# Side-chain choices in a minibinder for a rhodanese domain protein

The target is a rhodanese domain-containing protein from Sulfolobaceae, possibly one domain of it: MMLITERRSPFYPNIQNVPPSVIRKLVKNKAITLIDVRQPWEYEDHHIPGSILLPLDYFKELFPLVLSKNNLVKNGVAIICEHANRSTWLVYTEPSLFKEVKVYNMLGGIELWMIMGYEIEKGMDDNGTLWYKLLTKNLG

The starting design is a minibinder of 66 residues: PFEEEEKFLEEVKKLEGEEDSMIVKETAIKAFNEIMSQDISDEEKKRKLLALKLAYKMLMELDKKQ

Predicted starting complex, target first:
């Protein structure tokens, strides 16, 4: 049902704001895809194991590729950043990107994840290495 | 001026496979065209097209490792 108090409903039924504990359970139980929208140097410094680096500057153009891989998105995706500011801005300013997928926005970001003592990796892995070269220096 | 990028696009267009692979192929082609249509410099287009290529390769490799 549409809300009649506004011309366009601000309601975003595909988007759910959840704490890190819910994300961690979903990763373990449902194999949801974690998408880290931070910069490569933030990812290198620390990241959640198994997360896919997709920097915010390229998200709008490239997220459709992630969506095209149904096995990656059929159980939903989590959008994560350091403090949830970038992720929250993204999910609420680009709702058309998310109309066909369940989206979890992780409240508190990776900072809260770490405060709760959850799994963290350091360094650049295969998921981050090519992005690091692209975004931090000239390739070639 | 976009020779390397057009080569990537042609290699993507040659891909054959199951319906899931065809959806990824079509999505990559659409993303390529959207980037080329943006009102941004050639250098910025090349960076975004390289990012498209890298994201495509990363997603294909994730299927193999899972």
């Amino acid at each position: 049902m549409m809300l009649i108090t506004e011309r366009r409903s601000p309601f975003y039924p595909n988007i759910q704001n959840v704490p890190p504990s819910v994300i961690r359970k979903l990763v373990k139980n449902k194999a949801i895809t974690l998408i880290d929208v931070r910069q490569p140097w933030e990812y290198e410094d620390h990241h959640i194991p198994g997360s896919i680096l997709l920097p915010l500057d390229y998200f709008k153009e490239l997220f459709p590729l992630v969506l095209s891989k149904n096995n990656l998105v059929k159980n939903g995706v989590a959008i994560i950043c350091e403090h949830a500011n970038r992720s929250t801005w993204l999910v609420y300013t680009e709702p058309s990107l998310f109309k066909e997928v369940k989206v979890y926005n992780m409240l508190g970001g990776i900072e809260l994840w770490m405060i709760m003592g959850y799994e963290i990796e350091k360094g650049m892995d295969d998921n981050g290495t090519l992005w690091y070269k692209l975004l931090t220096k000239n390739l070639g | 001026p976009f020779e390397e990028e057009e080569k990537f696009l042609e290699e993507v267009k040659k891909l054959e496979g199951e319906e899931d692979s065809m959806i990824v192929k079509e999505t990559a082609i659409k993303a390529f065209n959207e980037i080329m249509s943006q009102d941004i410099s050639d250098e910025e287009k090349k960076r975004k097209l390289l990012a498209l290529k890298l994201a495509y390769k990363m997603l294909m490799e994730l299927d193999k490792k899972q």

The site is mostly helical. One stretch of the target presents Leu62, Leu65, Val66 and Leu72 among the polar Glu61, Ser68, Lys69, Asn70 and Asn71. Another supplies Asn127, Leu130, Trp131 and Leu134, while loop residues Ile52 and Tyr58 add more nonpolar surface. The binder's helix 2 meets the first stretch, and its helix 3 reaches both.

All structures and binding effects here are computed predictions, so experiments might show something different. Each candidate makes one substitution in the parent, meaning the best design so far, and is compared with it.

## 1. A51L

Ala51, on the binder's helix 3, rests against the target's Tyr58 and Trp131. With A51L, the binder is predicted to bind far less tightly. No reliable bound arrangement emerges, so there are no new contacts to read. The space beside those aromatic rings may fit a methyl group and little more. Alanine stays.

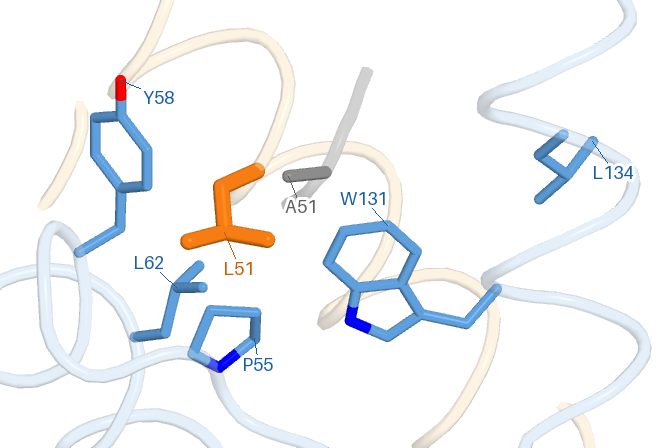
A51L near the target's Tyr58, Leu62 and Trp131, with the old side chain gray, the new one orange and target residues blue. Here and below, any dashes link polar atoms that lie close in one sampled model; some don't hold up in repeat predictions, and the text doesn't count them.

## 2. D63L

Asp63, near the end of helix 3, forms a salt bridge with the target's Lys69. The predicted binding verdict on D63L is much worse, and the variant cannot be placed on the target with confidence. Leucine has no charge to pair with lysine, so losing the bridge is a likely cause. The parent keeps aspartate.

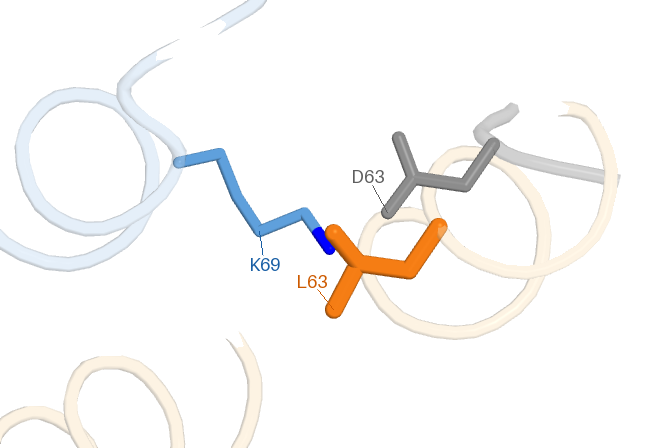
D63L beside the target's Lys69, with the variant overlaid on the parent's pose.

## 3. L59T

The binder's Leu59, on helix 3, lies against the target's Leu65 and Lys69. For this target, L59T is computed to be strongly unfavorable, leaving the binder's position uncertain. Threonine is shorter, partly polar and less suited to a helix, and it probably cannot supply the same hydrophobic contact. Leucine stays.

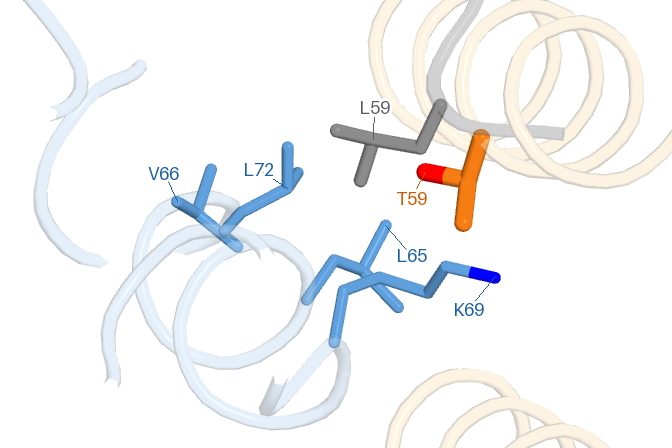
L59T overlaid on the parent's pose, near the target's Leu65, Val66, Lys69 and Leu72.

## 4. L54I

Leu54, on helix 3, touches the target's Leu130. L54I keeps the side chain's size but moves its branch point closer to the backbone. Placed in the parent, it seems highly favorable to predicted binding.

Ile54 still meets Leu130 and also reaches the target's Asn127 and Trp131, which suggests that its shape fits this surface better. Elsewhere, the binder's Ala55 gains contact with the target's Leu62, while its Ile35 and Gln38 let go of the target's Glu61. L54I is carried forward.

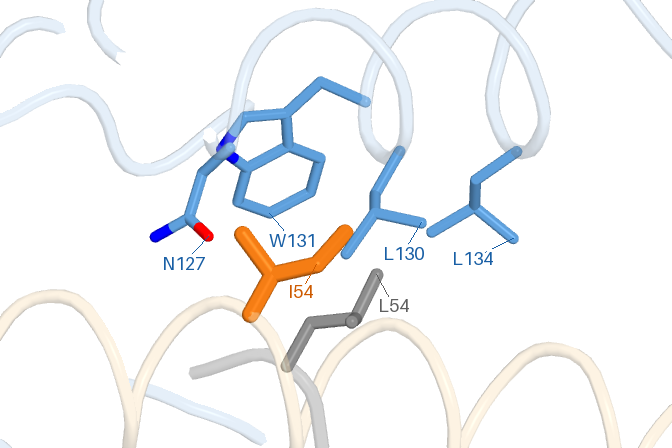
L54I among the target's Asn127, Leu130, Trp131 and Leu134.

## 5. R47K

The binder's Arg47, on helix 3, leans on the target's Leu134. Introducing R47K is expected to leave binding about where it was. Lys47 keeps that contact, and the binder's Asp20 gains a hydrogen bond to the target's Asn71. Arginine and lysine both carry their charge on a hydrocarbon stem, which may be all that a neighboring leucine needs. The parent keeps arginine.

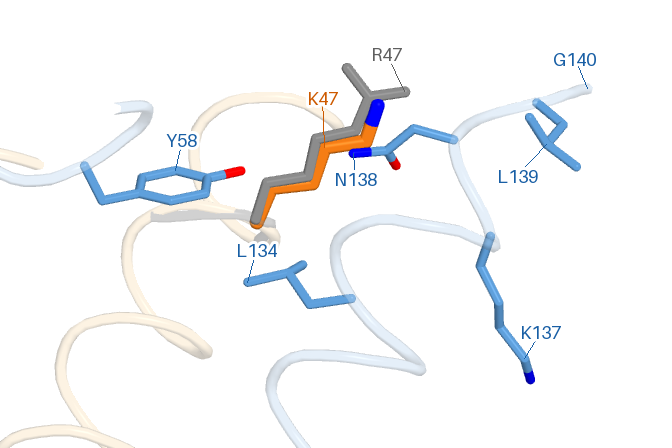
R47K with the target's Tyr58, Leu134, Lys137 and Asn138.

## 6. I54F

Ile54 in the parent meets the target's Asn127, Leu130 and Trp131. Carrying I54F, the binder is severely impaired in modelled binding. Phe54 retains only Leu130, probably because a rigid ring cannot settle where the compact isoleucine does. The binder's Ile35 and Gln38 regain the target's Glu61, and its Leu52 reaches the target's Leu65, but these contacts do not make up the difference. Isoleucine stays.

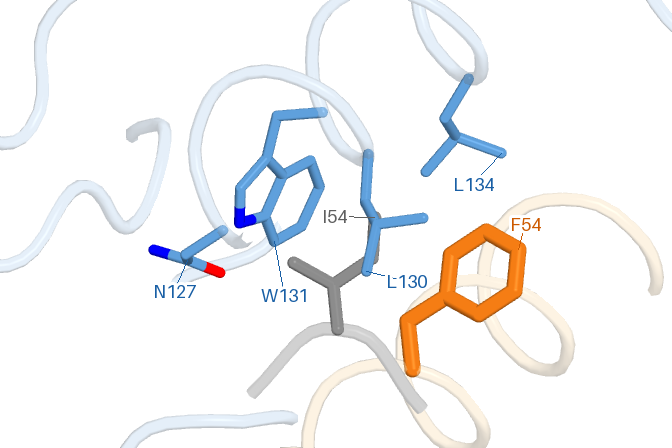
I54F beside the target's Asn127, Leu130 and Trp131.

## 7. A51I

In the current parent, Ala51 sits against the target's Tyr58. With A51I, the predicted hold on the target is far weaker, and no dependable complex is found. As with leucine here, the extra bulk probably crowds the target's side chains, even though it is hydrophobic like them. Alanine is retained.

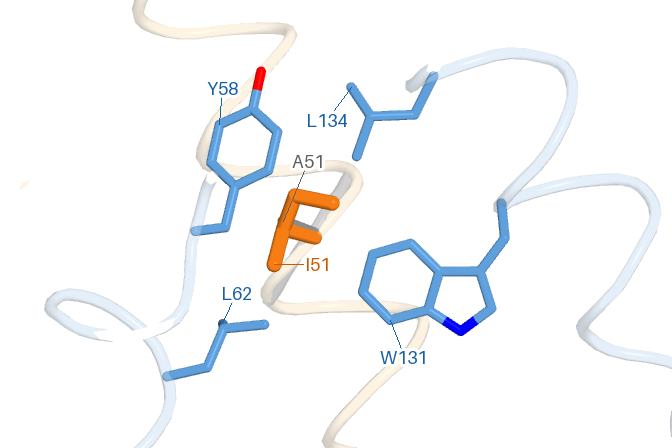
A51I overlaid on the parent's pose, near the target's Tyr58, Leu62 and Trp131.

## 8. L52F

Leu52, on the binder's helix 3, contacts the target's Leu62. The computed verdict on L52F is weaker binding. Phe52 touches both Leu62 and Leu65 of the target, so the contacts alone do not explain the decline. The larger ring may simply fit less comfortably, and the parent keeps leucine.

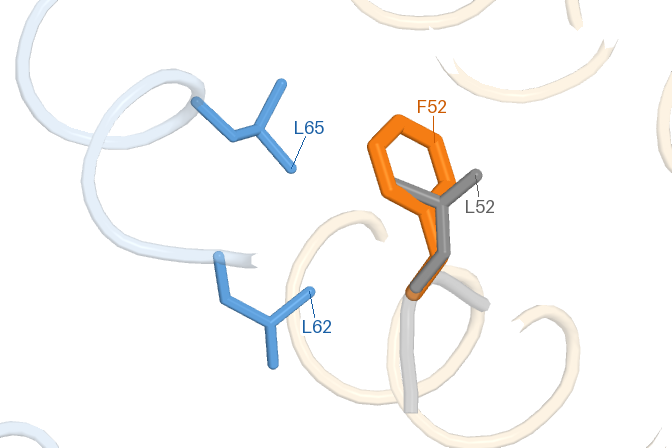
L52F next to the target's Leu62 and Leu65.

## 9. L59E

The binder's Leu59 nestles against the target's Leu65 and Lys69. Against this target, L59E is predicted to be very unfavorable, and the binder has no trustworthy placement. Glutamate could in principle pair with the lysine, but the cost of pushing a charge against the neighboring leucine likely outweighs that attraction. Leucine remains.

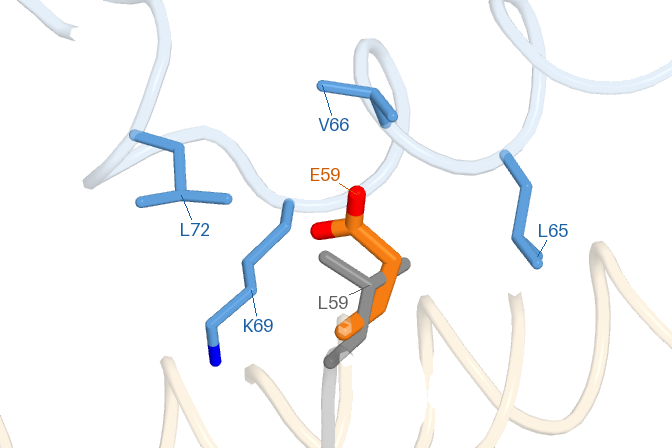
L59E overlaid on the parent's pose, with the target's Leu65, Val66, Lys69 and Leu72.

## 10. L59F

L59F puts an aromatic ring where the binder's Leu59 meets the target's Leu65 and Lys69. In the parent, it seems strongly unfavorable to modelled binding. Phe59 keeps those partners and adds the target's Val66 and Leu72, so lost contact is not the explanation. The position may depend on shape as well as hydrophobicity. The substitution is dropped.

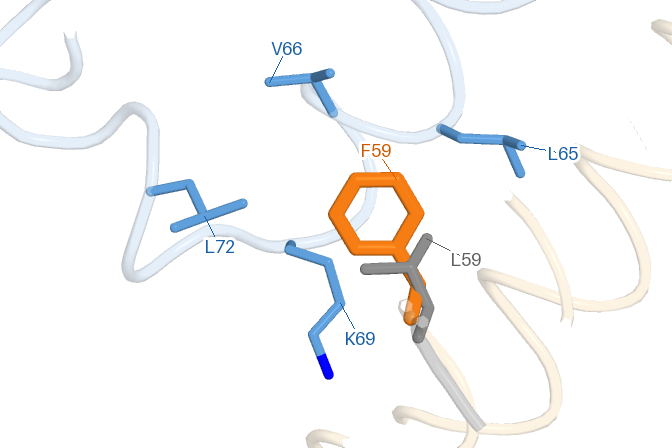
L59F near the target's Leu65, Val66, Lys69 and Leu72, with the parent overlaid on the variant's pose.

## 11. A51D

The methyl group of the binder's Ala51 touches the target's Tyr58. Introducing A51D is predicted to lower binding sharply, and the bound geometry is left unresolved. Aspartate brings a charge into nonpolar surroundings, but it is also larger than alanine, as leucine and isoleucine are. Limited room is the simplest reading of all three results. Alanine stays.

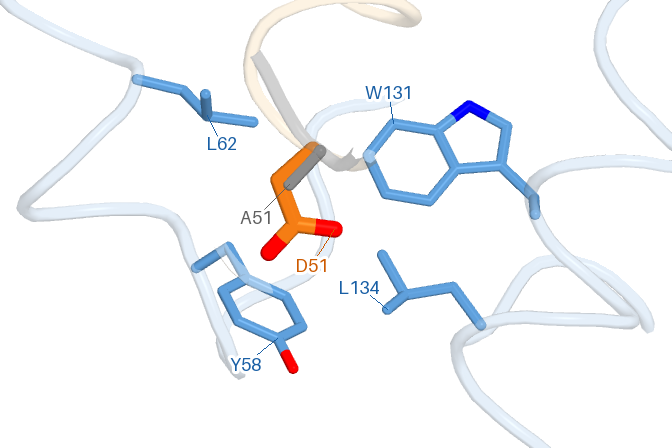
A51D overlaid on the parent's pose, near the target's Tyr58, Leu62 and Trp131.

## 12. I23N

Ile23, on the binder's helix 2, touches the target's Ser68. Carrying I23N, the binder improves on its parent in predicted binding.

Asn23 still meets Ser68, and the new contacts appear about a helical turn away. There the binder's Asp20 settles against the target's Lys69 and forms hydrogen bonds to the backbone of Asn70 and Asn71. The binder's Lys48 meanwhile loses touch with the target's Tyr58. Asparagine may suit this polar edge better and let Asp20 approach it. I23N joins L54I in the parent.

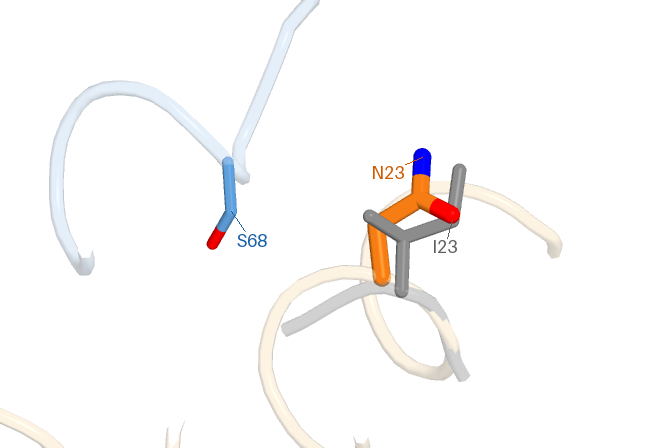
I23N beside the target's Ser68.

## 13. L59K

The binder's Leu59 now contacts the target's Leu65, Val66 and Lys69. With L59K, binding is expected to be much looser, and no convincing docked structure results. Lysine would bring a charge to a hydrophobic patch and could also be repelled by the target's Lys69. Since glutamate fares poorly too, the patch probably disfavors either charge. Leucine is kept.

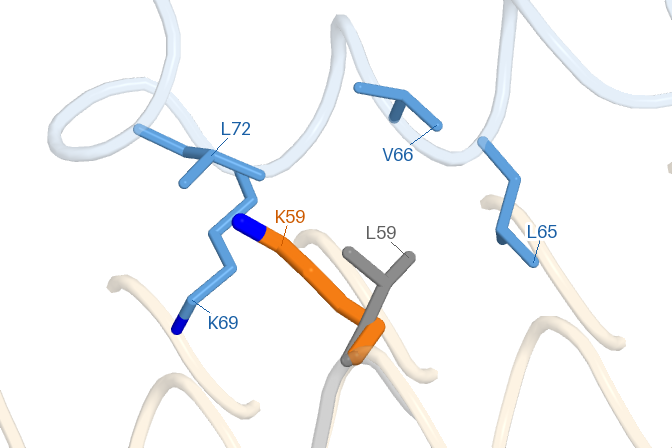
L59K overlaid on the parent's pose, near the target's Leu65, Val66 and Lys69.

## 14. L59I

L59I swaps the binder's leucine for its isomer against the target's Leu65, Val66 and Lys69. The modelled binding verdict is worse, though the setback is milder than for the other substitutions here.

Ile59 keeps those contacts and adds the target's Leu72. The binder's Lys48 regains the target's Tyr58, while its Asp20 loses a contact with the target's Asn71. These shifts give no clear explanation, but the series suggests that leucine's particular shape matters. The parent is unchanged.

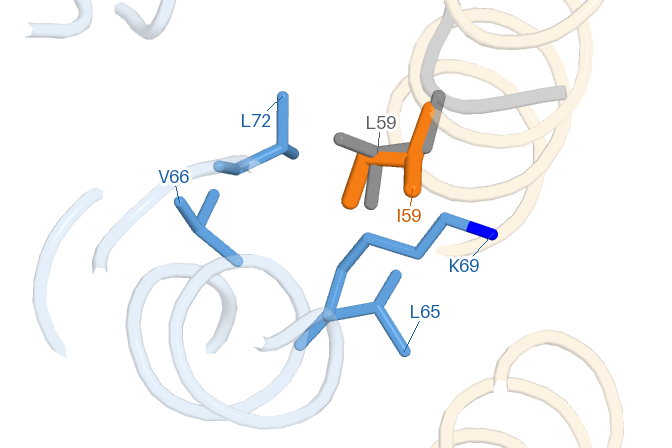
L59I among the target's Leu65, Val66, Lys69 and Leu72.

## 15. I35K

Ile35, on helix 2, touches the target's Glu61 in the starting design but has no consistent target partner in the parent. For binding to this target, I35K is computed to be highly unfavorable, with no reliable complex to inspect. Interface contacts do not account for this. Isoleucine may help hold the binder's own helices together, a job lysine would do poorly. Ile35 stays.

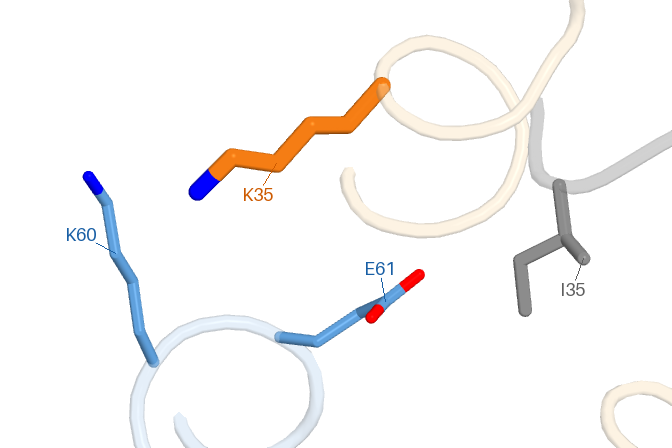
I35K overlaid on the parent's pose, near the target's Lys60 and Glu61.

## 16. Y56W

Tyr56, on the binder's helix 3, only grazes the target's Leu65. Placed in the parent, Y56W seems to matter little to predicted binding. Trp56 makes the same glancing contact, so its added bulk probably lies mostly outside the interface. The binder's Lys48 picks up the target's Tyr58, and its Leu59 slips off the target's Lys69. Tyrosine is kept.

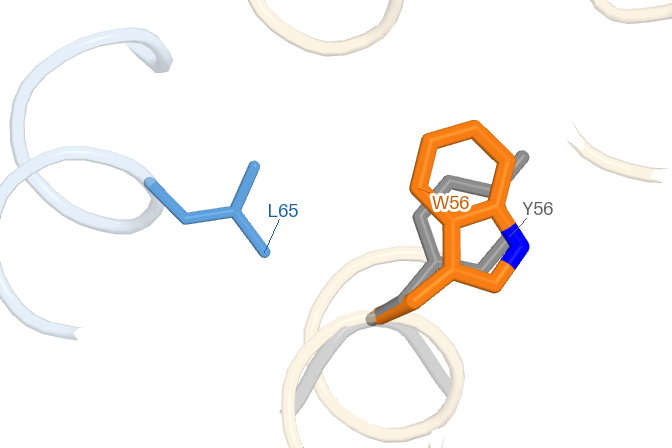
Y56W beside the target's Leu65.

## 17. V24E

Val24, on helix 2, fits against the target's Leu65 and Lys69. Introducing V24E is expected to reduce binding greatly.

Glu24 forms a salt bridge with the target's Lys69 and touches Ser68, but leaves Leu65. The binder's Asp20 loses its contact with Lys69 and its hydrogen bonds to the target's backbone at Asn70 and Asn71. New contacts from the binder's Thr27 and Leu52, to the target's Pro64 and Leu65 respectively, do not compensate. The salt bridge may come at the price of a better arrangement. Valine stays.

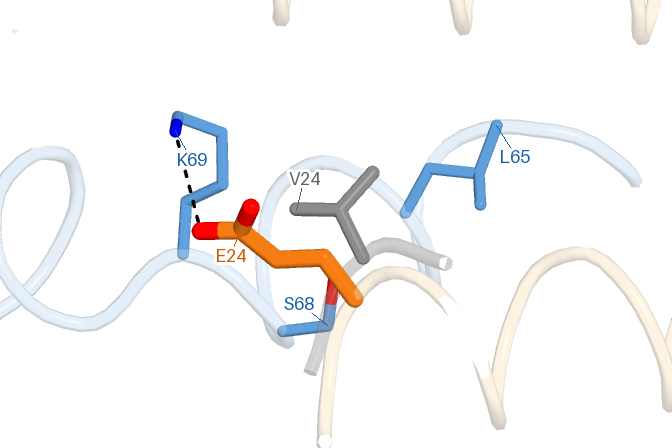
V24E with the target's Leu65, Ser68 and Lys69.

## 18. A55V

Ala55, on the binder's helix 3, touches the target's Leu62. Carrying A55V, the binder is predicted to bind better than its parent.

Val55 keeps Leu62 and extends to the target's Leu65 and Trp131, linking the two helical stretches of the site. The binder's Asp20 also gains a salt bridge with the target's Lys69. Valine's extra methyl groups likely fill hydrophobic space that alanine leaves empty. A55V is carried forward.

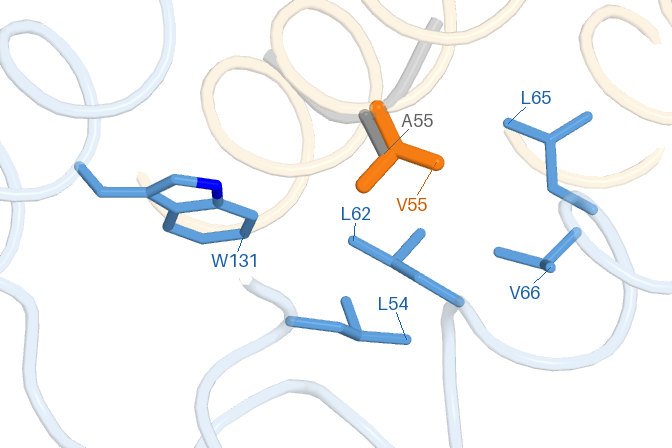
A55V among the target's Leu54, Leu62, Leu65, Val66 and Trp131.

## 19. I54W

In this parent, Ile54 lies against the target's Leu130 and Trp131. With I54W, modelled binding is far weaker. Trp54 touches only Leu130, and the binder's Val55 loses Trp131 as well, while its Asp20 gives up contacts with the target's Asn71.

The binder's Val24, Thr27 and Arg47 gain the target's Ser68, Pro64 and Tyr58 respectively, without making up the loss. As with phenylalanine, a large ring probably keeps helix 3 from seating closely against the target's Trp131. Isoleucine stays.

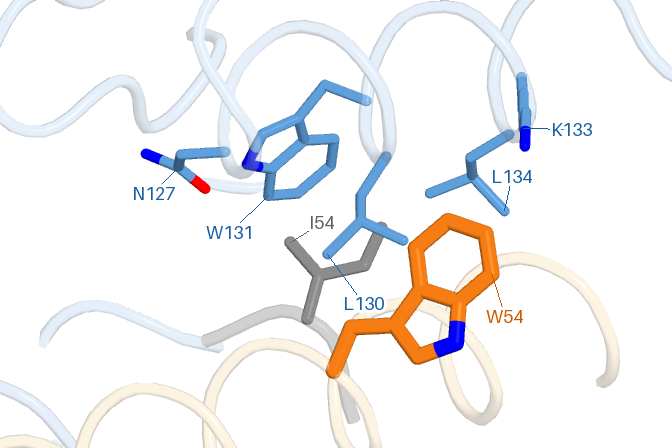
I54W near the target's Asn127, Leu130, Trp131 and Leu134.

## The best design of the series

Candidate 18 combines I23N, L54I and A55V. Its interface is modelled with confidence, and it is predicted to bind far better than the starting design.

Its sequence is: PFEEEEKFLEEVKKLEGEEDSMNVKETAIKAFNEIMSQDISDEEKKRKLLALKIVYKMLMELDKKQ

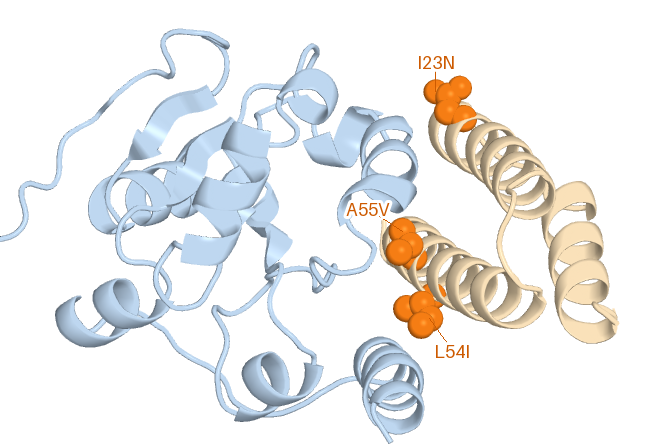
The whole final complex, with the target pale blue, the binder pale orange and the side chains changed by I23N, L54I and A55V as orange spheres.

## What this target wants from a binder

The predictions favor a closely fitted hydrophobic face on the binder's helix 3. Position 51 is best left as alanine against the target's Tyr58 and Trp131. Compact, branched side chains suit positions 54 and 55, where isoleucine meets the target's Leu130 and Trp131 and valine spans its Leu62, Leu65 and Trp131. Leucine is preferred to phenylalanine at 52, and to every alternative tried at 59, where it covers the target's Leu65, Val66 and Lys69.

Around that face, the predictions favor polar partners for the target's polar edge. The binder's Asp20 and Asp63 pair with the target's Lys69, and Asp20 also bonds to the target's backbone at Asn70 and Asn71, with Asn23 and the nonpolar Val24 close by on helix 2. The binder's Gln38 and Lys48 engage the target's Glu61, though no candidate tests them. Conservative swaps at binder positions 47 and 56 make little predicted difference.

The computed results argue against enlarging binder position 51, putting aromatic rings at 52, 54 or 59, or trading Asp63 for leucine. They also disfavor the charged replacements tried at 24, 35 and 59. Several weaker candidates gain contacts, so a side chain is better judged by its fit and its effect on its neighbors than by how much of the target it touches.